Student: This site on the CoA-binding domain-containing protein of Actinobacteria bacterium IMCC25003 mixes greasy side chains with charged ones. How can a 63-residue minibinder cover the former without leaving the latter short of both water and partners?

The target is: MSKVITSDNEIAELLSKTKRVAVVGISDKDERPSNGVSRWLLAHSHLDLYFVNPALTTVLGKPCYPSLRDIPVDIDMVDIFRKVSDIPAVVDEAIEIGASSIWIQLGLVDDASAARAVDAGLDVVMDLCIKVEYDRLKSVISPQE

The starting binder is: QLSRRERERIFRYIYRLYRELRELARRGEIPEEAVEEFAEAVMGYILSEEQAERLFRRLLRRR

Predicted complex (target, then binder):
């Protein structure tokens, strides 16, 4: 049963079963959180990152797609760095492409969108930094094949 | 330069303050923009010592 995830065990289980992550709102500026968190995940995690920003064609040495719909592979998790007013549309797209979960980054809270994602069968983490949680829980994350 | 343990202690204080501000914003007592601005600074702390130093200078100087 899908839910908003709040416990360490559940976060670690979610990250363990996650492989392909679409990062929505990636920036090519080194000082932006979306850039720094993604650099860390590329270097220290098992996650395979796909970047979304219609203003960019490449970022962090990888392709950058105009939308979630343009990514040519199935996505497990949508990692959201967009401002709160954009979150409803990103959640709609995450549901449309069949993602299993969304991660709404630290500082971003939209309870209505989180509830809607849960109602659509997605697991939700909200208002946590994926880098912080991954690093903190790394010893108990067991990547699934 | 701060030790790993000192950085962790500072992070815990900053994160608790963030959680308190988030709760005030949920109640409508402060603007969402203020808490979002603070969260961006917290993310900067997570990612670099230089960004963390700027955050502390801003907080201590009181604007």
């Amino acid at each position: 049963m899908s839910k908003v995830i709040t416990s360490d065990n559940e976060i670690a289980e979610l990250l363990s079963k996650t492989k392909r992550v679409a990062v929505v709102g990636i920036s090519d500026k080194d000082e932006r959180p979306s850039n720094g968190v993604s650099r860390w995940l590329l270097a220290h995690s098992h996650l395979d990152l796909y970047f979304v920003n219609p203003a960019l064609t490449t970022v962090l040495g990888k392709p950058c797609y105009p939308s979630l719909r343009d990514i040519p592979v199935d996505i497990d998790m949508v990692d959201i760095f967009r401002k709160v007013s954009d979150i409803p549309a990103v959640v709609d797209e995450a549901i449309e492409i069949g993602a299993s979960s969304i991660w709404i980054q630290l500082g971003l809270v939209d309870d209505a969108s989180a509830a809607r994602a849960v109602d659509a069968g997605l697991d939700v983490v909200m208002d946590l930094c994926i880098k912080v949680e991954y690093d903190r829980l790394k010893s108990v994350i067991s990547p699934q094949e | 330069q701060l030790s790993r343990r000192e950085r962790e202690r500072i992070f815990r204080y900053i994160y608790r303050l963030y959680r308190e501000l988030r709760e005030l914003a949920r109640r409508g007592e402060i603007p969402e923009e203020a808490v979002e601005e603070f969260a961006e600074a917290v993310m900067g702390y997570i990612l670099s010592e230089e960004q963390a130093e700027r955050l502390f200078r801003r907080l201590l100087r009181r604007r």

Tutor: We can compare each design with the parent sequence, meaning the best one so far. All structures and outcomes here come from computation, with no measured affinities behind them.

Student: Take the binder edits Arg19Ala/Ile46Gln. Arg19, in helix 1, forms a salt bridge with target Asp127, and loop residue Ile46 rests on target Cys129, Lys131 and Val132. Where is this design predicted to land relative to the parent sequence?

Tutor: On par, so the edits are not kept. Both positions lose their contacts and the binder shifts. Its Leu47 lets go, while its Arg7 reaches target Asp135 and its Ala39 meets target Leu106, which may compensate.

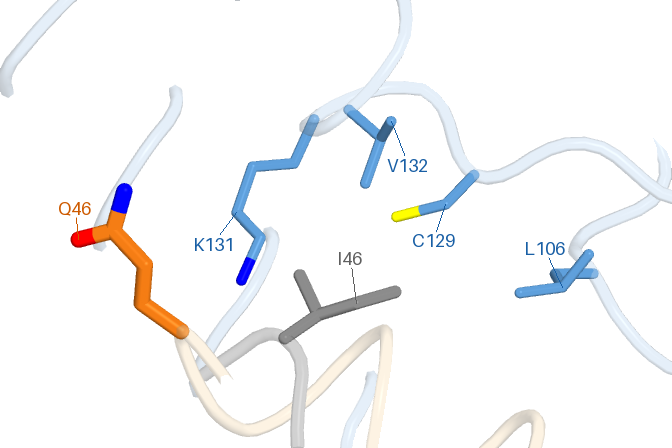
Ile46Gln is shown near target Cys129, Lys131 and Val132, with the old side chain gray, the new one orange and target residues blue. Only one of the repeated predictions is pictured each time, with dashes for its possible hydrogen bonds; the text goes by what most predictions agree on, which may be fewer bonds.

Student: Binder Tyr18 lies against target Leu106 and hydrogen-bonds to Asp127 and the Gly107 backbone, while binder Arg26 pairs with target Asp111. Is Tyr18Ile/Arg26Lys expected to make the binder stickier?

Tutor: No, predicted binding is about unchanged, and the parent sequence stays. Ile18 keeps only target Leu106, and Lys26 has no lasting partner. The lost polar contacts therefore seem dispensable in this setting.

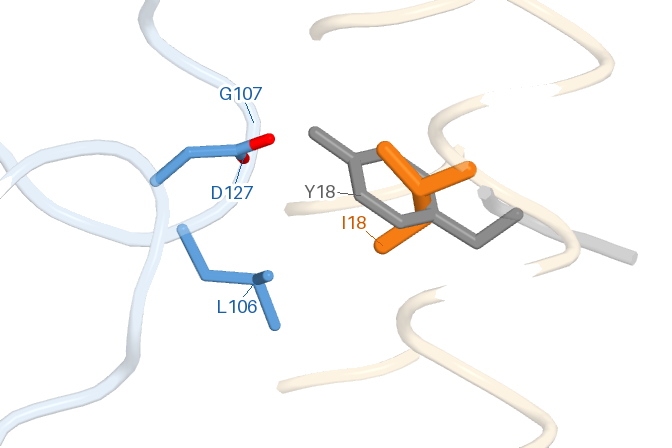
Tyr18Ile is shown with target Leu106, Gly107 and Asp127.

Student: In binder helix 2, Glu32 has no steady partner and Glu36 grazes target Val84 and Gly107. Is Glu32Gly/Glu36Phe predicted to be a poorer binder?

Tutor: Yes, poorer, with no reliable placement on the target. The old contacts do not explain this, though glycine may loosen the helix.

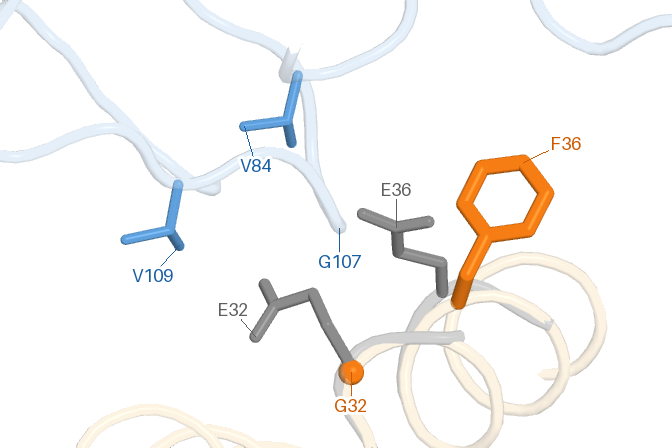
Glu32Gly/Glu36Phe is laid on the parent pose near target Val84, Gly107 and Val109.

Student: Gln1, at the binder's tip, makes no lasting contact. Does Gln1Gly bind more tightly in the predictions?

Tutor: No, it is modelled to bind about as tightly, and is not kept. Glycine finds no partner either, presumably being too far away.

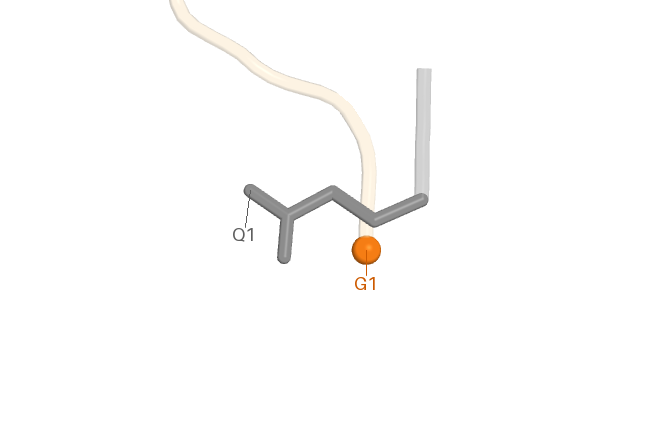
Gln1Gly is shown with no target residue close enough to draw.

Student: Binder Glu40 forms a salt bridge with target Arg32, and binder Leu47 sits in a loop against target Pro33, Gly36 and Val37. Do the predictions suggest that Glu40Pro/Leu47Tyr improves the binder?

Tutor: It appears not; computed binding worsens, and no dependable complex emerges. Proline may disrupt helix 2, or tyrosine may be too bulky for leucine's place.

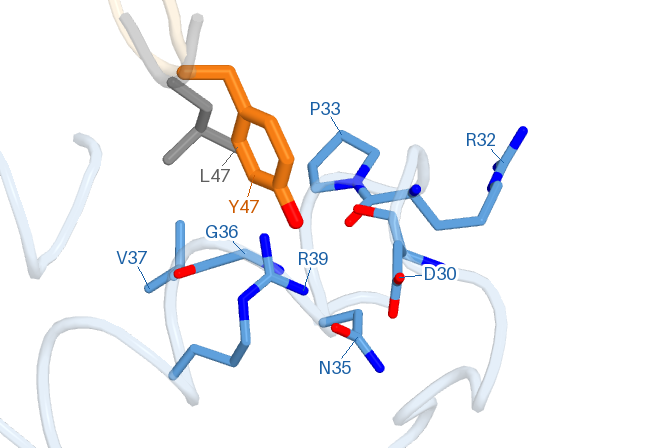
Leu47Tyr is laid on the parent pose near target Pro33, Gly36 and Val37.

Student: Binder Arg22 pairs with target Asp127, touches Val109 and hydrogen-bonds to the Gly107 backbone. Could Arg22Leu/Arg26Asn, which also replaces the partner of target Asp111, weaken the interaction?

Tutor: Yes, it is predicted to, and the binder's position becomes uncertain. Removing both positive charges plausibly leaves helix 1 poorly matched to these aspartates.

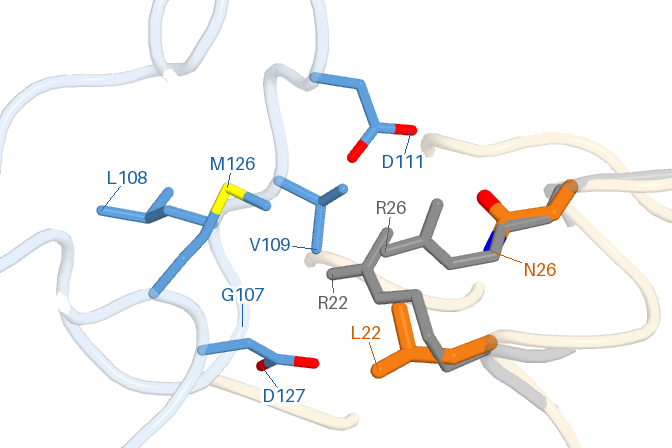
Arg22Leu/Arg26Asn is laid on the parent pose near target Val109, Asp111 and Asp127.

Student: Binder Tyr15 and Tyr18 both cover target Leu106, and Tyr18 also bonds to target Gly107 and Asp127. Where does Tyr15Ile/Tyr18Arg land in the predictions?

Tutor: Below the parent sequence, without a trustworthy arrangement. Since isoleucine is tolerated at position 18, the trouble may be a charge beside target Leu106, the loss of the ring at 15, or both.

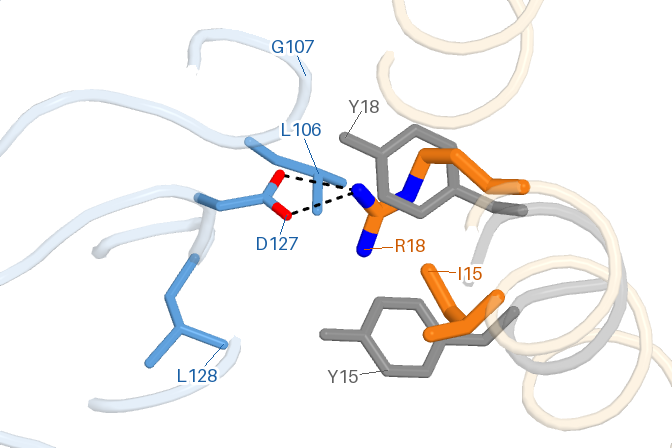
Tyr15Ile/Tyr18Arg is shown with target Leu106, Gly107, Asp127 and Leu128.

Student: Arg26His/Glu40His replaces the salt-bridge partners of target Asp111 and Arg32. Is it likely to make the binder stickier?

Tutor: No, it is predicted to be less sticky, and it cannot be placed with confidence. Histidine is mostly neutral, so it probably substitutes poorly for these charges.

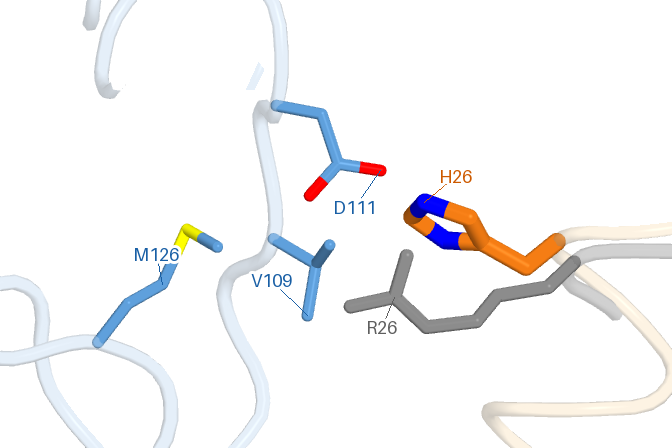
Arg26His is laid on the parent pose near target Val109, Asp111 and Met126.

Student: Binder Phe11, in helix 1, has no steady contact, while Met43, in helix 2, nestles against target Pro33, Leu106 and Cys129. Is Phe11Tyr/Met43Gln expected to be a poorer binder?

Tutor: No, it is predicted to be a far better one, and becomes the parent sequence. Tyr11 lies against target Val132, Asp135 and Arg136 and hydrogen-bonds to Asp135, which binder Arg4 and Arg7 now also engage. Gln43 keeps methionine's neighbours, while binder Ile46 and Leu47 lose some packing. The new hydroxyl may anchor helix 1, but neither edit can be credited alone.

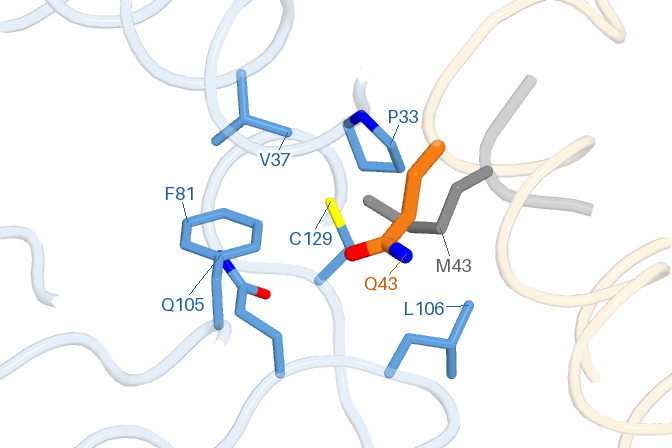
Met43Gln is shown with target Pro33, Gln105, Leu106 and Cys129.

Student: Tyr11Met/Glu40Arg replaces that tyrosine and the glutamate beside target Arg32 and Pro33. Is the modelled binder improved?

Tutor: It appears not; predicted binding worsens greatly. Met11 keeps only target Val132, and Arg40 only target Pro33. Losing the hydrogen bond and bringing a positive charge near target Arg32 could both hurt.

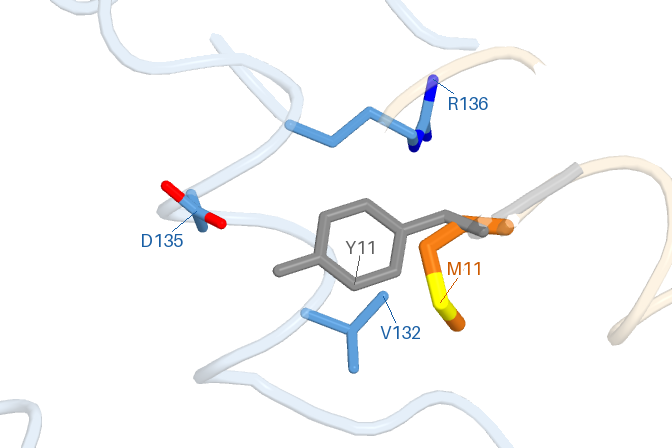
Tyr11Met is shown with target Val132, Asp135 and Arg136.

Student: Binder Ala39 touches target Leu106, and Tyr11 still holds target Asp135. Does Tyr11Leu/Ala39Lys improve the prediction?

Tutor: Apparently not; computed binding is far worse, with no credible docking. Leucine cannot supply tyrosine's hydrogen bond, and a long, charged lysine may fit badly against target Leu106.

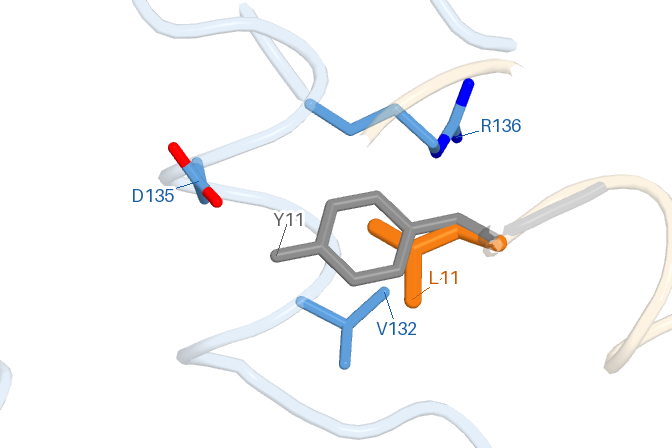
Tyr11Leu is laid on the parent pose near target Val132, Asp135 and Arg136.

Student: Could Tyr11Asp/Ala39Gln, at those same contacts, weaken the interaction?

Tutor: Yes, the predicted weakening is large, and again no reliable complex forms. Asp11 would probably repel target Asp135, while Gln39 may crowd a spot that suits alanine.

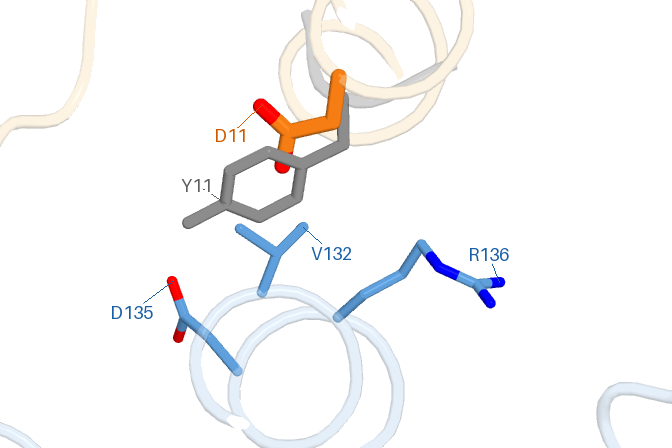
Tyr11Asp is shown with target Val132, Asp135 and Arg136.

Student: Gly44, in binder helix 2, has no lasting contact. Where is Gly44Leu predicted to land?

Tutor: Above the parent sequence, which it replaces. Leu44 settles against target Glu31, Arg32 and Pro33. This lone edit probably helps by burying more surface, and perhaps by steadying the helix. The gain comes even though binder Glu40 loses its salt bridge to target Arg32.

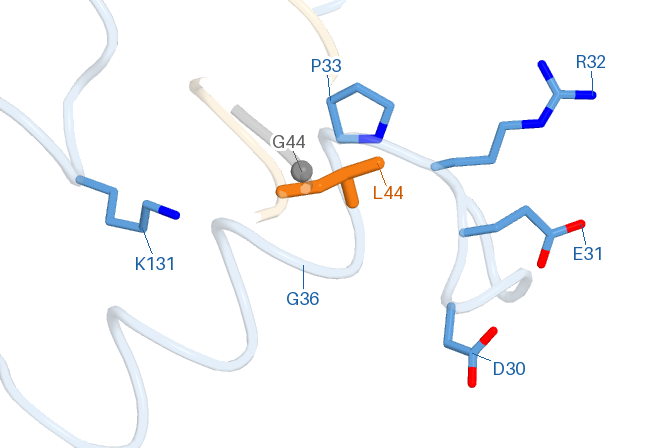
Gly44Leu is shown with target Glu31, Arg32 and Pro33.

Student: Binder Val42 touches target Leu106, and Tyr11 spans target Val132, Asp135 and Arg136. Is Tyr11Arg/Val42Ala likely to make the binder stickier?

Tutor: No, it is predicted to be far less sticky. Arg11 loses target Asp135 and sits close to the like charge of Arg136, while Ala42 only brushes target Leu106 and Val132. Repulsion and thinner packing may both contribute.

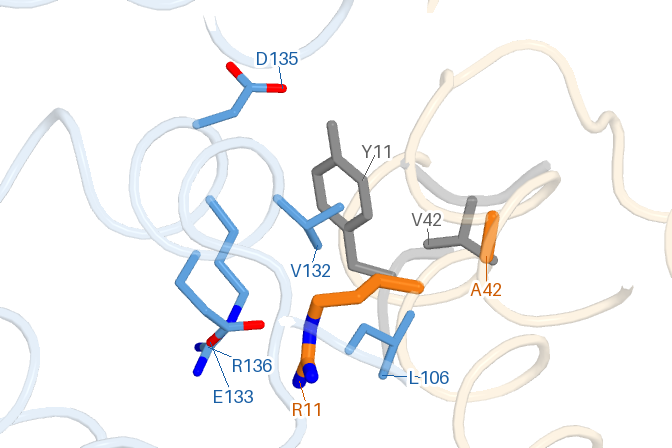
Tyr11Arg/Val42Ala is shown with target Leu106, Val132, Asp135 and Arg136.

Student: Binder Tyr45, in a loop, just skims target Lys131. Is Tyr45Gly modelled as a poorer binder?

Tutor: No, as a roughly equivalent one, so the parent sequence stays. Gly45 skims the same lysine, and a little contact is lost elsewhere. The ring seems to contribute little.

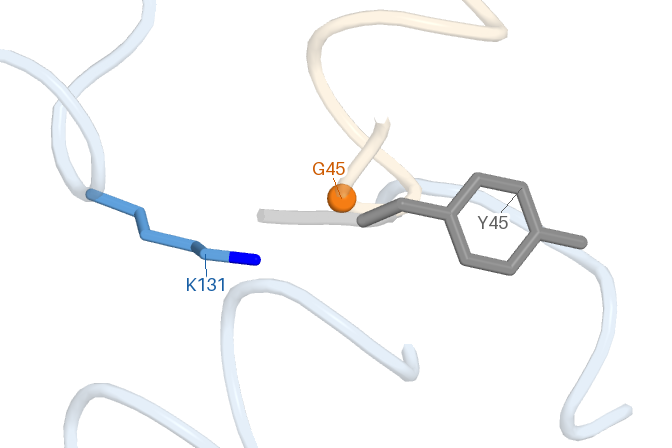
Tyr45Gly is shown with target Lys131.

Student: Binder Tyr18 bonds to target Gly107 and Asp127, and Gln43 now hydrogen-bonds to target Gln105, Leu106 and Lys131. Is Tyr18Val/Gln43Tyr expected to bind more tightly?

Tutor: No, far less tightly by prediction. Val18 keeps only target Leu106. Tyr43 additionally reaches target Val37 and Phe81 but drops the Lys131 bond, and binder Tyr11 loses its bond to target Asp135. The larger ring may push the binder out of register, though the losses at 18 could matter too.

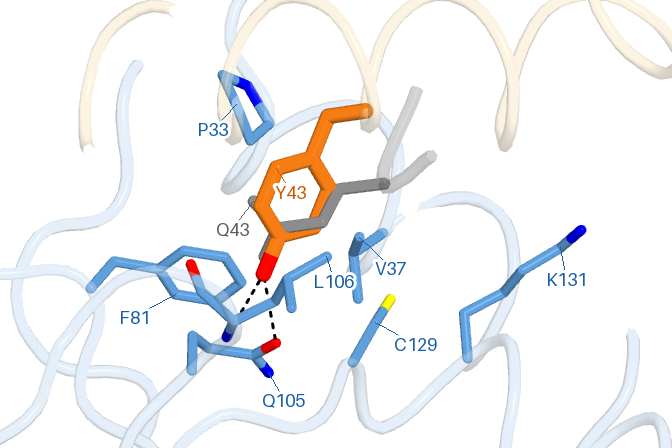
Gln43Tyr is shown with target Pro33, Val37, Phe81, Gln105 and Leu106.

Student: Binder Tyr15 now contacts target Leu106, Leu128 and Val132 and hydrogen-bonds to Glu133 and the Cys129 backbone. Binder Arg22 pairs with target Asp127. Is the binder improved by Tyr15Phe/Arg22Asp?

Tutor: It appears not; predicted binding worsens sharply, leaving no convincing placement. Phenylalanine lacks the bonding hydroxyl, and Asp22 would face another acid. Either could be responsible.

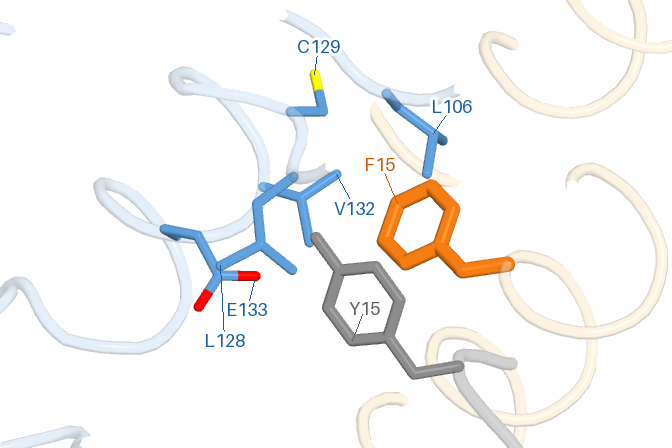
Tyr15Phe is shown with target Leu106, Cys129 and Glu133.

Student: Binder Glu8, in helix 1, leans on target Arg136, and Glu40 on target Pro33. Could Glu8Val/Glu40Asp weaken the interaction?

Tutor: Unlikely; it is predicted to strengthen it, and becomes the parent sequence. Both new residues keep the same partners, so the contacts do not explain the gain.

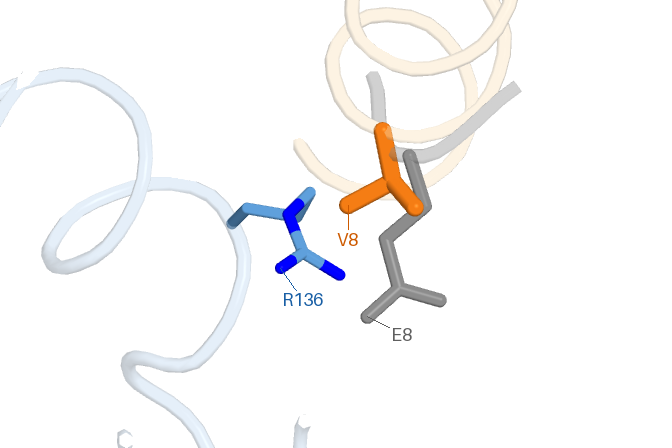
Glu8Val is shown with target Arg136.

Student: Binder Val8 touches target Arg136, while Gln43 sits among target Pro33, Leu106 and Cys129, bonding to Gln105 and, through its own backbone, Lys131. Where is Val8Glu/Gln43Ile predicted to land?

Tutor: Far below the parent sequence. Both positions keep their packing partners, but Ile43 makes neither hydrogen bond. That suggests packing alone is insufficient there, although restoring Glu8 may share the blame.

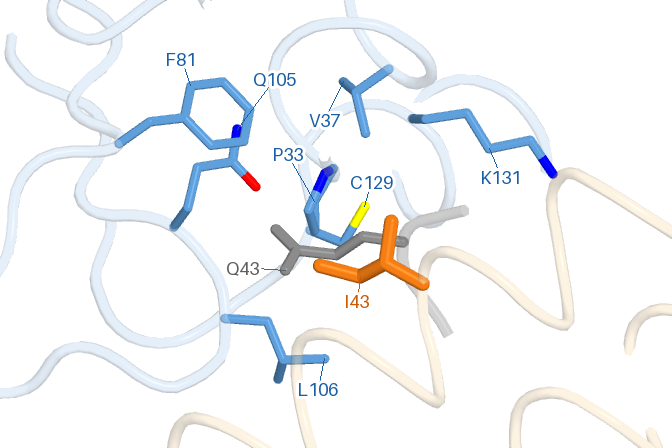
Gln43Ile is shown with target Pro33, Gln105, Leu106, Cys129 and Lys131.

Student: Which design is best overall?

Tutor: The one carrying Glu8Val/Phe11Tyr/Glu40Asp/Met43Gln/Gly44Leu, which has a confidently modelled interface and is predicted to bind far better than the start.

Its sequence is: QLSRRERVRIYRYIYRLYRELRELARRGEIPEEAVEEFADAVQLYILSEEQAERLFRRLLRRR

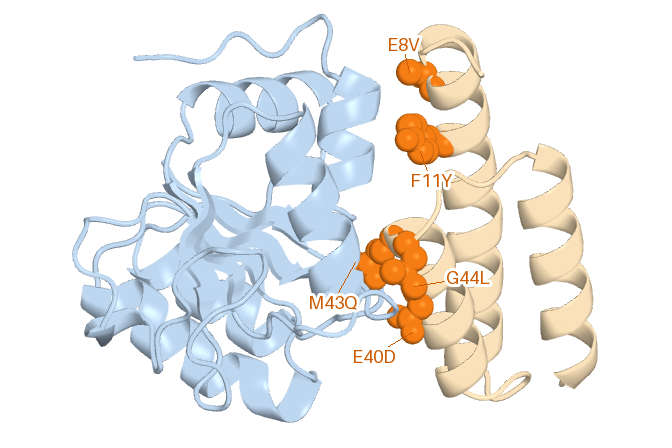
The whole final complex shows the target in pale blue and the binder in pale orange, with side chains that differ from the start as orange spheres.

Student: So what does this target want from a binder?

Tutor: The predictions favor side chains that pack and hydrogen-bond at once. On binder helix 1, that means Tyr11 at target Val132 and Asp135, Tyr15 at target Leu106 and Glu133, and Tyr18 at target Leu106, Gly107 and Asp127. Binder Arg7 and Arg22 flank them, answering target Asp135 and Asp127, while Val8 rests on target Arg136.

On helix 2, they favor small Ala39 and nonpolar Val42 against target Leu106, polar Gln43 reaching target Gln105, and acidic Asp40 and hydrophobic Leu44 by target Pro33.

They disfavor designs that replace Tyr11, bring like charges together, enlarge position 39, put isoleucine or tyrosine at 43, or introduce glycine or proline within helix 2. Those warnings rest on paired edits, so each position's share is an inference; only the gain from Leu44 is isolated.